# Substitutions in a minibinder against a MoaD/ThiS family protein

The target is a bacterial MoaD/ThiS family protein: MKCTIVVELKLFMFLKKHLPKTAAEGKVQLEFEKGATVKDLLSRMGIPVEDDNIIVINGIAYKQNDTTNALELNDGDTIAIFPPIAGGSRLLPDLRR

The starting binder has 63 residues: DLDSMSEEQVEKMRSVLKKLKEKLGMNEESLEILEEELIKAARRSPEVFDEYYEDLLEYANDQ

Predicted structure:
Amino acid sequence: MKCTIVVELKLFMFLKKHLPKTAAEGKVQLEFEKGATVKDLLSRMGIPVEDDNIIVINGIAYKQNDTTNALELNDGDTIAIFPPIAGGSRLLPDLRR
Amino acid sequence: DLDSMSEEQVEKMRSVLKKLKEKLGMNEESLEILEEELIKAARRSPEVFDEYYEDLLEYANDQ
């Protein structure tokens, strides 16, 4: 039985700074243990779990929150993370107001 | 809303959302979330819109 999963992650805009230098086209493949979650992915990449990014998993978009962060990853998942555009209803990820 | 966007931006947005729907099977609710972000990006600047659009286009084309 396979104990690890492999997912493909694409990061957008300024989030690309979290990618290794060898990543092509903003993408990286990541290996996790079976049962790993979106929270584990965010932690691996150094993306704060309290941010409110948009996370797309296999074509379904979620707003990043405690519920989304708890979603389990599956082998072959494709995940894309987009930052929200500043100036919406969100107040302060970083006090640049 | 769409009135704050140029016709070129509206065409780009419609094109990439169509690609996401057709190539990735993205559902209507998910497309609406990304549409809202593109509209916000256009309100910020043409440069922010173009950067978000190009990243979405790359995402759609990776399938």

The target's site is a set of strands carrying nonpolar Phe12, Ile54, Val56, Ala61, Ala80 and Phe82, along with Lys10 and Lys27. Its loops add Met13, Gly59 and Pro83 to Ile85. The binder meets this surface mainly with helices 2 and 3.

All structures and binding changes here are computed predictions, not experimental observations. Each mutant carries substitutions in the binder and is compared with the baseline, the best design so far.

## 1. I33L

Problem: Ile33, in binder helix 2, rests against target Ile54 and Ala61. Is I33L predicted to help or harm binding?

Solution: Neither, really, so the baseline stays. Leucine keeps target Ile54 and trades Ala61 for Tyr62 and Lys63. A nonpolar side chain of equal size apparently serves as well.

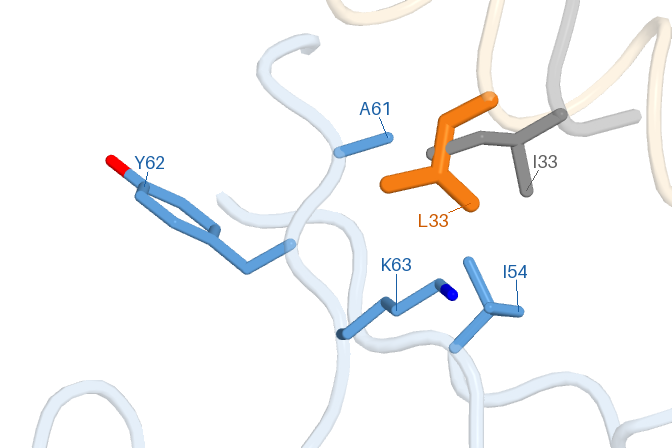
I33L is shown with the old side chain gray, the new one orange, and target Ile54, Ala61, Tyr62 and Lys63 blue. In every panel, a dashed line is a polar contact in that particular model; the text goes by what most predictions agree on, which may be fewer bonds.

## 2. I33R

Problem: I33R replaces the same contact with target Ile54 and Ala61. A colleague expects poorer binding. Does the prediction agree?

Solution: Yes, predicted binding is weaker, and isoleucine stays. Arginine only grazes target Ile54, Ala61 and Lys63. It probably sacrifices nonpolar packing while bringing a positive charge near that lysine.

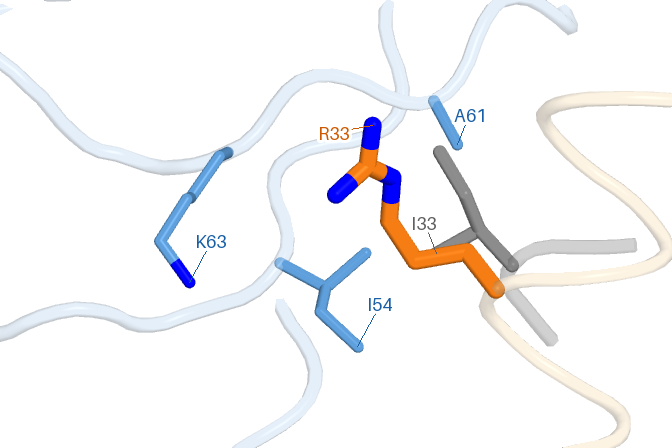
I33R is shown with target Ile54, Ala61 and Lys63.

## 3. S30Y

Problem: Ser30, in binder helix 2, touches target Ala61 and hydrogen-bonds to its backbone. What is the verdict on S30Y?

Solution: Unfavorable: predicted binding is much weaker, and serine stays. Tyrosine lies against target Ala61 and Tyr62, but the hydrogen bond is gone. Its hydroxyl probably sits too far out to replace serine's.

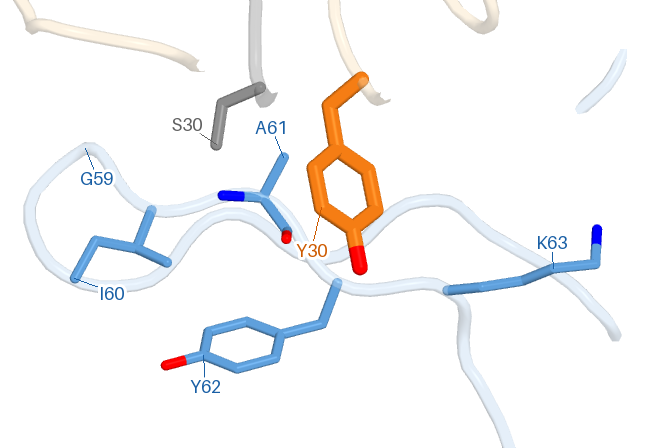
S30Y is shown with target Gly59 through Lys63.

## 4. L56I

Problem: Leu56, in binder helix 3, contacts target Phe82. Indicate whether L56I raises, lowers or preserves binding.

Solution: It preserves predicted binding and is not adopted. Isoleucine reaches target Phe12 as well as Phe82, but the added contact brings no evident benefit.

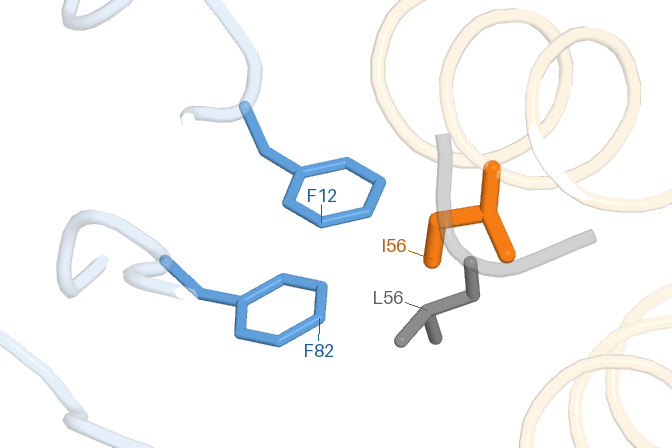
L56I is shown with target Phe12 and Phe82.

## 5. K19L+Y59F

Problem: Binder Lys19, in helix 1, has no lasting target contact, while Tyr59, in helix 3, meets target Phe12, Val56, Ala80 and Phe82. Does K19L+Y59F bind more tightly than the baseline?

Solution: Yes, it is predicted to, and it becomes the baseline. Phenylalanine keeps the same partners, and leucine stays off the target. Shedding a hydroxyl may suit this nonpolar patch, but neither substitution is tested alone, so neither can take the credit.

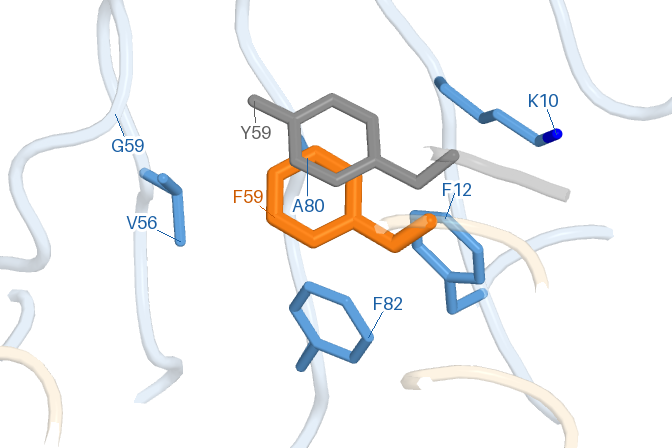
Y59F is shown with target residues including Phe12, Val56, Ala80 and Phe82.

## 6. L56V

Problem: Binder Leu56 still leans on target Phe82. Is L56V predicted to help or harm binding?

Solution: Neither, and leucine stays. The shorter valine still reaches target Phe82. Together with L56I, this suggests that the exact aliphatic shape matters little here.

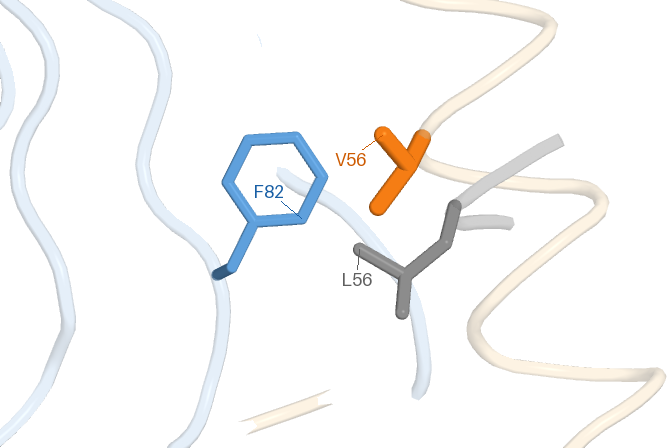
L56V is shown with target Phe82.

## 7. E51A+F59V

Problem: In binder helix 3, Glu51 touches target Met13, and Phe59 covers target Phe12, Val56, Ala80 and Phe82. Is E51A+F59V a poorer binder, as a colleague thinks?

Solution: Yes, computed binding is weaker, and the baseline holds. Alanine loses target Met13, and valine loses target Val56 and Ala80. Binder Tyr52 and Asp55 also lose their hydrogen bonds to the target backbone, though some packing appears elsewhere. Valine may underfill the patch, but this mutant cannot separate the two substitutions.

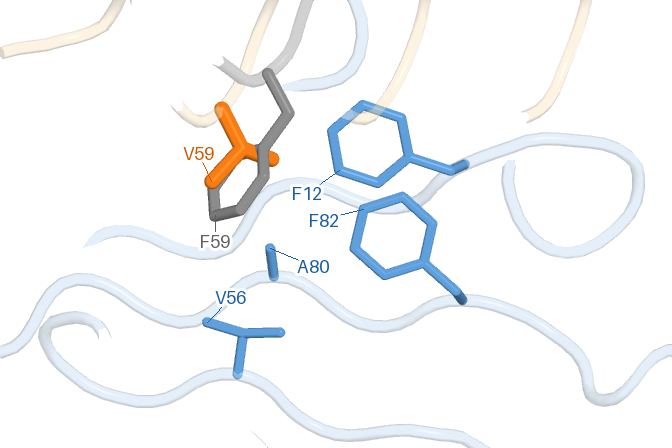
F59V is shown with target Phe12, Val56, Ala80 and Phe82.

## 8. L34F

Problem: Leu34, in binder helix 2, only brushes target Ile54. What is the verdict on L34F?

Solution: Favorable: predicted binding is stronger, and L34F joins the baseline. The ring settles against target Ile54, Val56 and Phe82, probably filling nonpolar space that leucine leaves open. This seems to outweigh the loosened contact between binder Met26 and target Gly59.

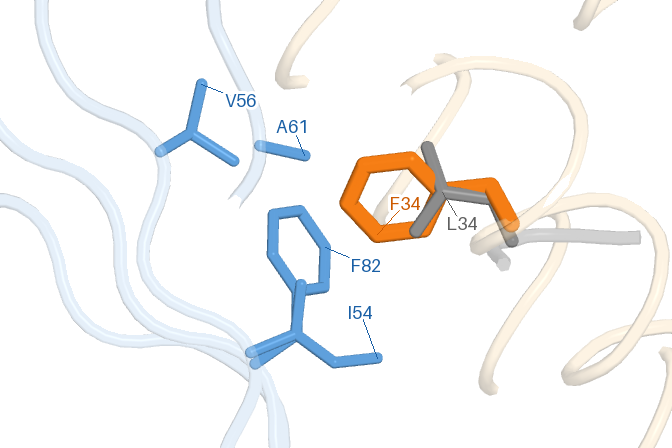
L34F is shown with target Ile54, Val56, Ala61 and Phe82.

## 9. S45G

Problem: Ser45, in the loop between binder helices 2 and 3, has no stable target partner. Does S45G raise, lower or preserve binding?

Solution: It preserves modelled binding and is not kept. Glycine also stays off the target, which may explain the tolerance. Binder Glu58 stops packing against target Lys10 at no apparent cost.

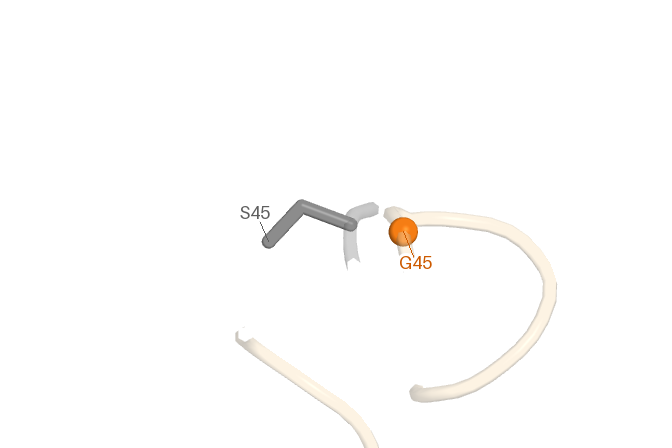
S45G is shown with no target residue near enough to draw.

## 10. V48I+E51M

Problem: In binder helix 3, Val48 grazes target Ile85 and Glu51 touches target Met13. Does V48I+E51M bind more tightly than the baseline?

Solution: No, predicted binding is essentially unchanged, and the baseline stays. Both new side chains repeat the old contacts, so their greater nonpolar character seems to go unused. Binder Glu37 additionally reaches target Pro84.

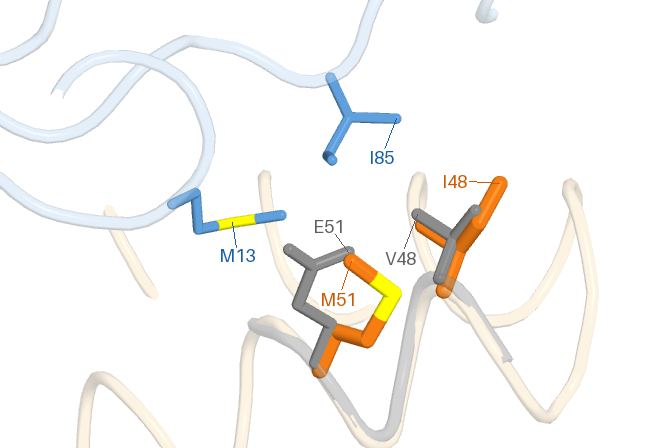
V48I+E51M is shown with target Met13 and Ile85.

## 11. D1P+E37G

Problem: Binder Asp1, at the chain's start, makes no regular target contact. Binder Glu37, in helix 2, lies against target Ile54 and hydrogen-bonds to the backbone of target Ile85. Does D1P+E37G help or harm binding?

Solution: It greatly harms predicted binding and is dropped. Proline stays off the target, and glycine scarcely reaches target Ile85. Binder Lys40 and Tyr52 lose hydrogen bonds to the backbone of target Ile85 and Pro83, and binder Ala41 leaves Ile85. Glycine plausibly removes an anchor and loosens the helix, though E37G is not tested alone.

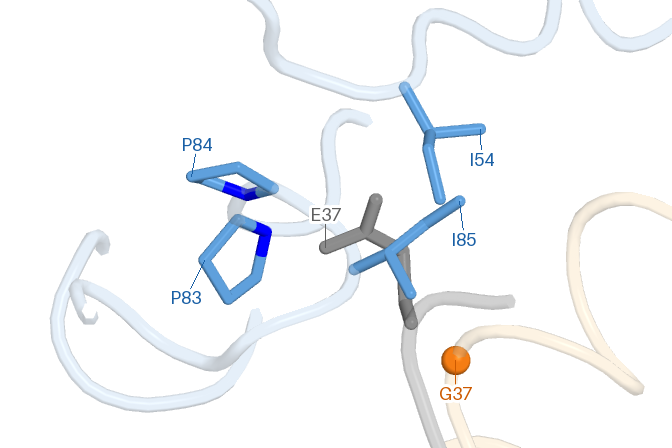
E37G is shown with target Ile54, Pro83, Pro84 and Ile85.

## 12. E32A+E54N

Problem: Binder Glu32 and Glu54, in helices 2 and 3, have no persistent target contacts. A colleague expects E32A+E54N to bind more poorly. Do you agree?

Solution: No, predicted binding is comparable, and the baseline stays. Neither new residue engages the target, so these charges seem dispensable. Binder Glu37 again picks up target Pro84.

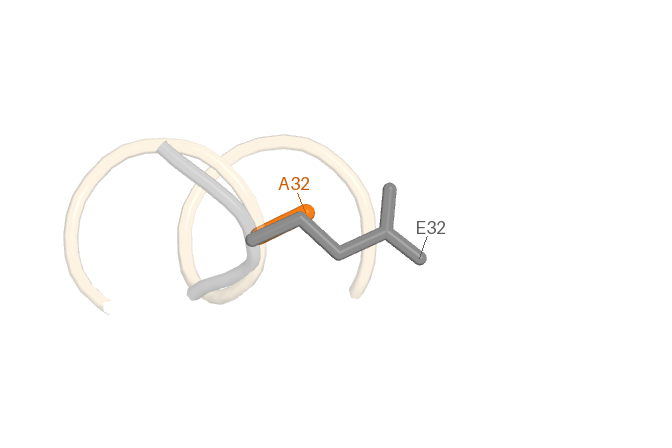
E32A is shown with no target residue in drawing range.

## 13. E11R+E51A

Problem: Binder Glu11, in helix 1, lies off the interface, while binder Glu51 touches target Met13. What is the verdict on E11R+E51A?

Solution: Indifferent: no real change is predicted, and neither is kept. Arginine finds no target partner, and alanine here still reaches target Met13, so the interface seems little disturbed.

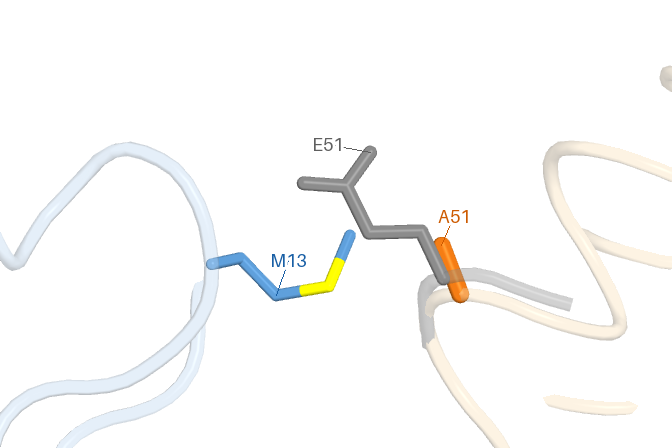
E51A is shown with target Met13.

## 14. R43K+D55V

Problem: Binder Arg43, in helix 2, skims target Ser89. Binder Asp55, in helix 3, contacts target Phe12 and Met13 and hydrogen-bonds to the latter's backbone. Indicate whether R43K+D55V raises, lowers or preserves binding.

Solution: It preserves computed binding, and the baseline stands. Lysine has no lasting contact, while valine loses the hydrogen bond but touches target Phe12, Met13 and Phe82. Among other shifts, binder Glu36 forms a salt bridge with target Lys63, and binder Tyr52 leaves target Phe82. Gains and losses may cancel.

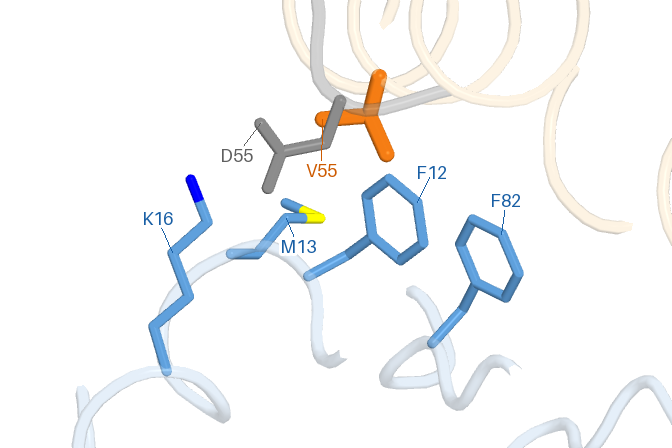
D55V is shown with target Phe12, Met13, Lys16 and Phe82.

## 15. E51A

Problem: Binder Glu51 rests on target Met13. Does E51A alone give tighter binding than the baseline?

Solution: No, predicted binding is essentially unchanged, and glutamate stays. Alanine keeps the contact with target Met13, so the carboxylate appears unnecessary. This points toward F59V as the cause of the loss in mutant 7, although the baseline has since changed.

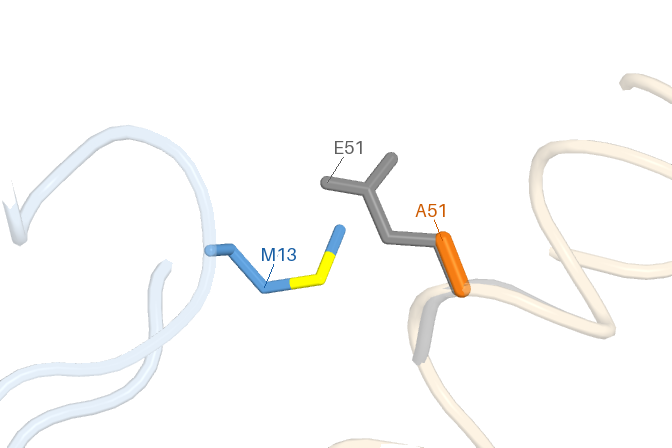
E51A is shown beside target Met13.

## 16. F34Y+E51Q

Problem: Binder Phe34 sits against target Ile54, Val56 and Phe82, and binder Glu51 against target Met13. Does F34Y+E51Q help or harm binding?

Solution: It severely harms predicted binding and is dropped. The mutant cannot be placed reliably on the target, so no contacts explain the loss. Since binder position 51 tolerates alanine and methionine, suspicion falls on burying tyrosine's hydroxyl among nonpolar residues, but this is unproven.

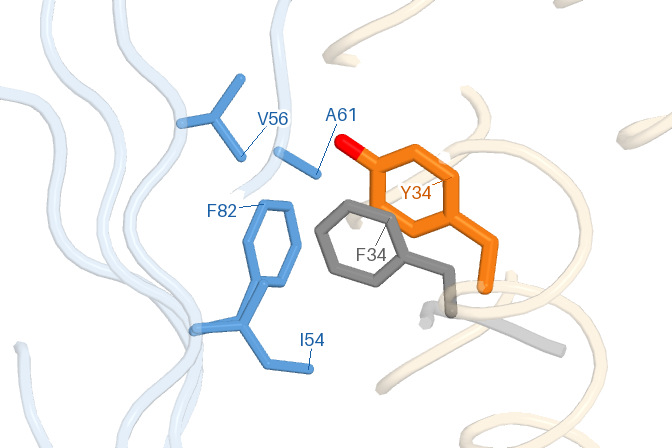
F34Y is shown with target Ile54, Val56, Ala61 and Phe82.

## 17. I33F+D55S

Problem: Binder Ile33 now touches target Ile54, Ala61 and Lys63. Binder Asp55 meets target Phe12 and Met13, with a hydrogen bond to the latter's backbone. Is I33F+D55S a poorer binder, as a colleague suspects?

Solution: No, modelled binding is comparable, and the baseline stays. Phenylalanine lies on target Ala61 and Tyr62, while serine keeps aspartate's partners without the hydrogen bond. Binder Glu58 shifts its packing from target Lys10 to Phe12. Enough packing apparently survives at both substituted positions.

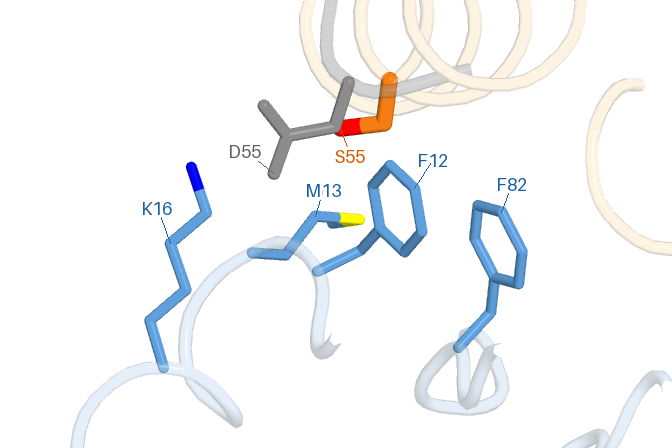
D55S is shown with target Phe12, Met13, Lys16 and Phe82.

## 18. M26W

Problem: Met26, in the loop before binder helix 2, lightly touches target Val56 and Gly59. What is the verdict on M26W?

Solution: Unfavorable: predicted binding is far weaker, and methionine stays. Tryptophan presses on both target residues, and binder Phe34 gains target Ala61, but binder Phe59 loses target Val56. The bulky ring may crowd a patch that is already well filled.

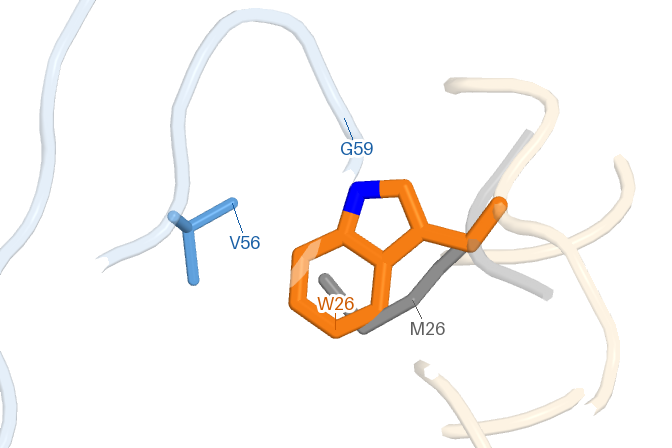
M26W is shown with target Val56 and Gly59.

## 19. E29A+R44K

Problem: In binder helix 2, Glu29 has no regular target partner, and Arg44 brushes target Ile85 and Ala86. Does E29A+R44K raise, lower or preserve binding?

Solution: It preserves predicted binding and is not adopted. Alanine stays off the target, lysine settles against target Ile85, and binder Glu58 loses its packing with target Lys10. These seem to be minor exchanges at the rim.

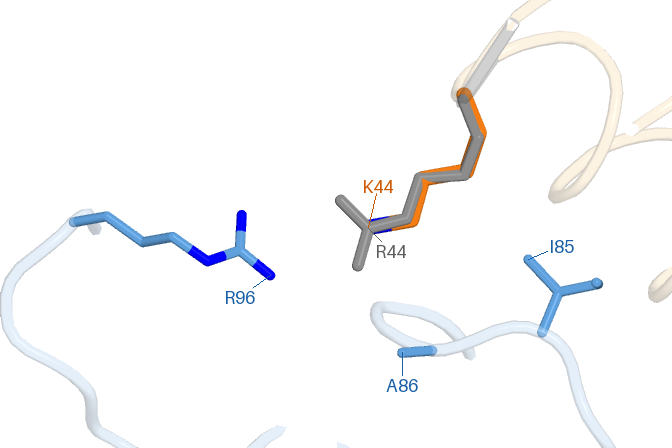
R44K is shown with target Ile85, Ala86 and Arg96.

## The resulting design

The best design is mutant 8, which carries K19L+L34F+Y59F: DLDSMSEEQVEKMRSVLKLLKEKLGMNEESLEIFEEELIKAARRSPEVFDEYYEDLLEFANDQ

It is predicted to bind far better than the starting design, and its interface is modelled with confidence.

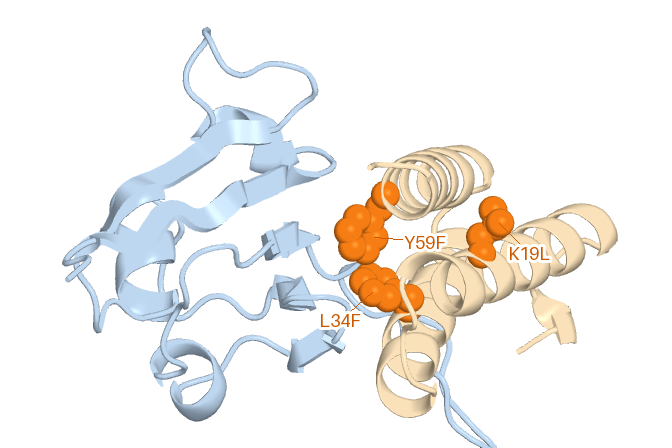
The final complex shows the target in pale blue and the binder in pale orange, with the K19L+L34F+Y59F side chains as orange spheres.

## What this target wants from a binder

The predictions favor phenylalanine at binder positions 34 and 59, together covering target Phe12, Ile54, Val56, Ala80 and Phe82. The evidence is direct for position 34, whereas the gain with Y59F comes jointly with K19L. Nearby, binder position 33 accepts isoleucine, leucine or, in a paired substitution, phenylalanine, and position 56 accepts leucine, isoleucine or valine.

Around this core, the predictions favor keeping side chains that hydrogen-bond to the target backbone: binder Ser30 to target Ala61, binder Glu37 and Lys40 to target Ile85, and binder Tyr52 to target Pro83. Binder Glu58 and Asp62 add salt bridges to target lysines. Of these binder residues, only Ser30 and Glu37 are tested by substitution. Binder positions 51 and 55 are more permissive.

The predictions argue against arginine at binder position 33 and bulky rings at 26 and 30. Paired substitutions also caution, less conclusively, against glycine at 37, tyrosine at 34 and a side chain as small as valine at 59.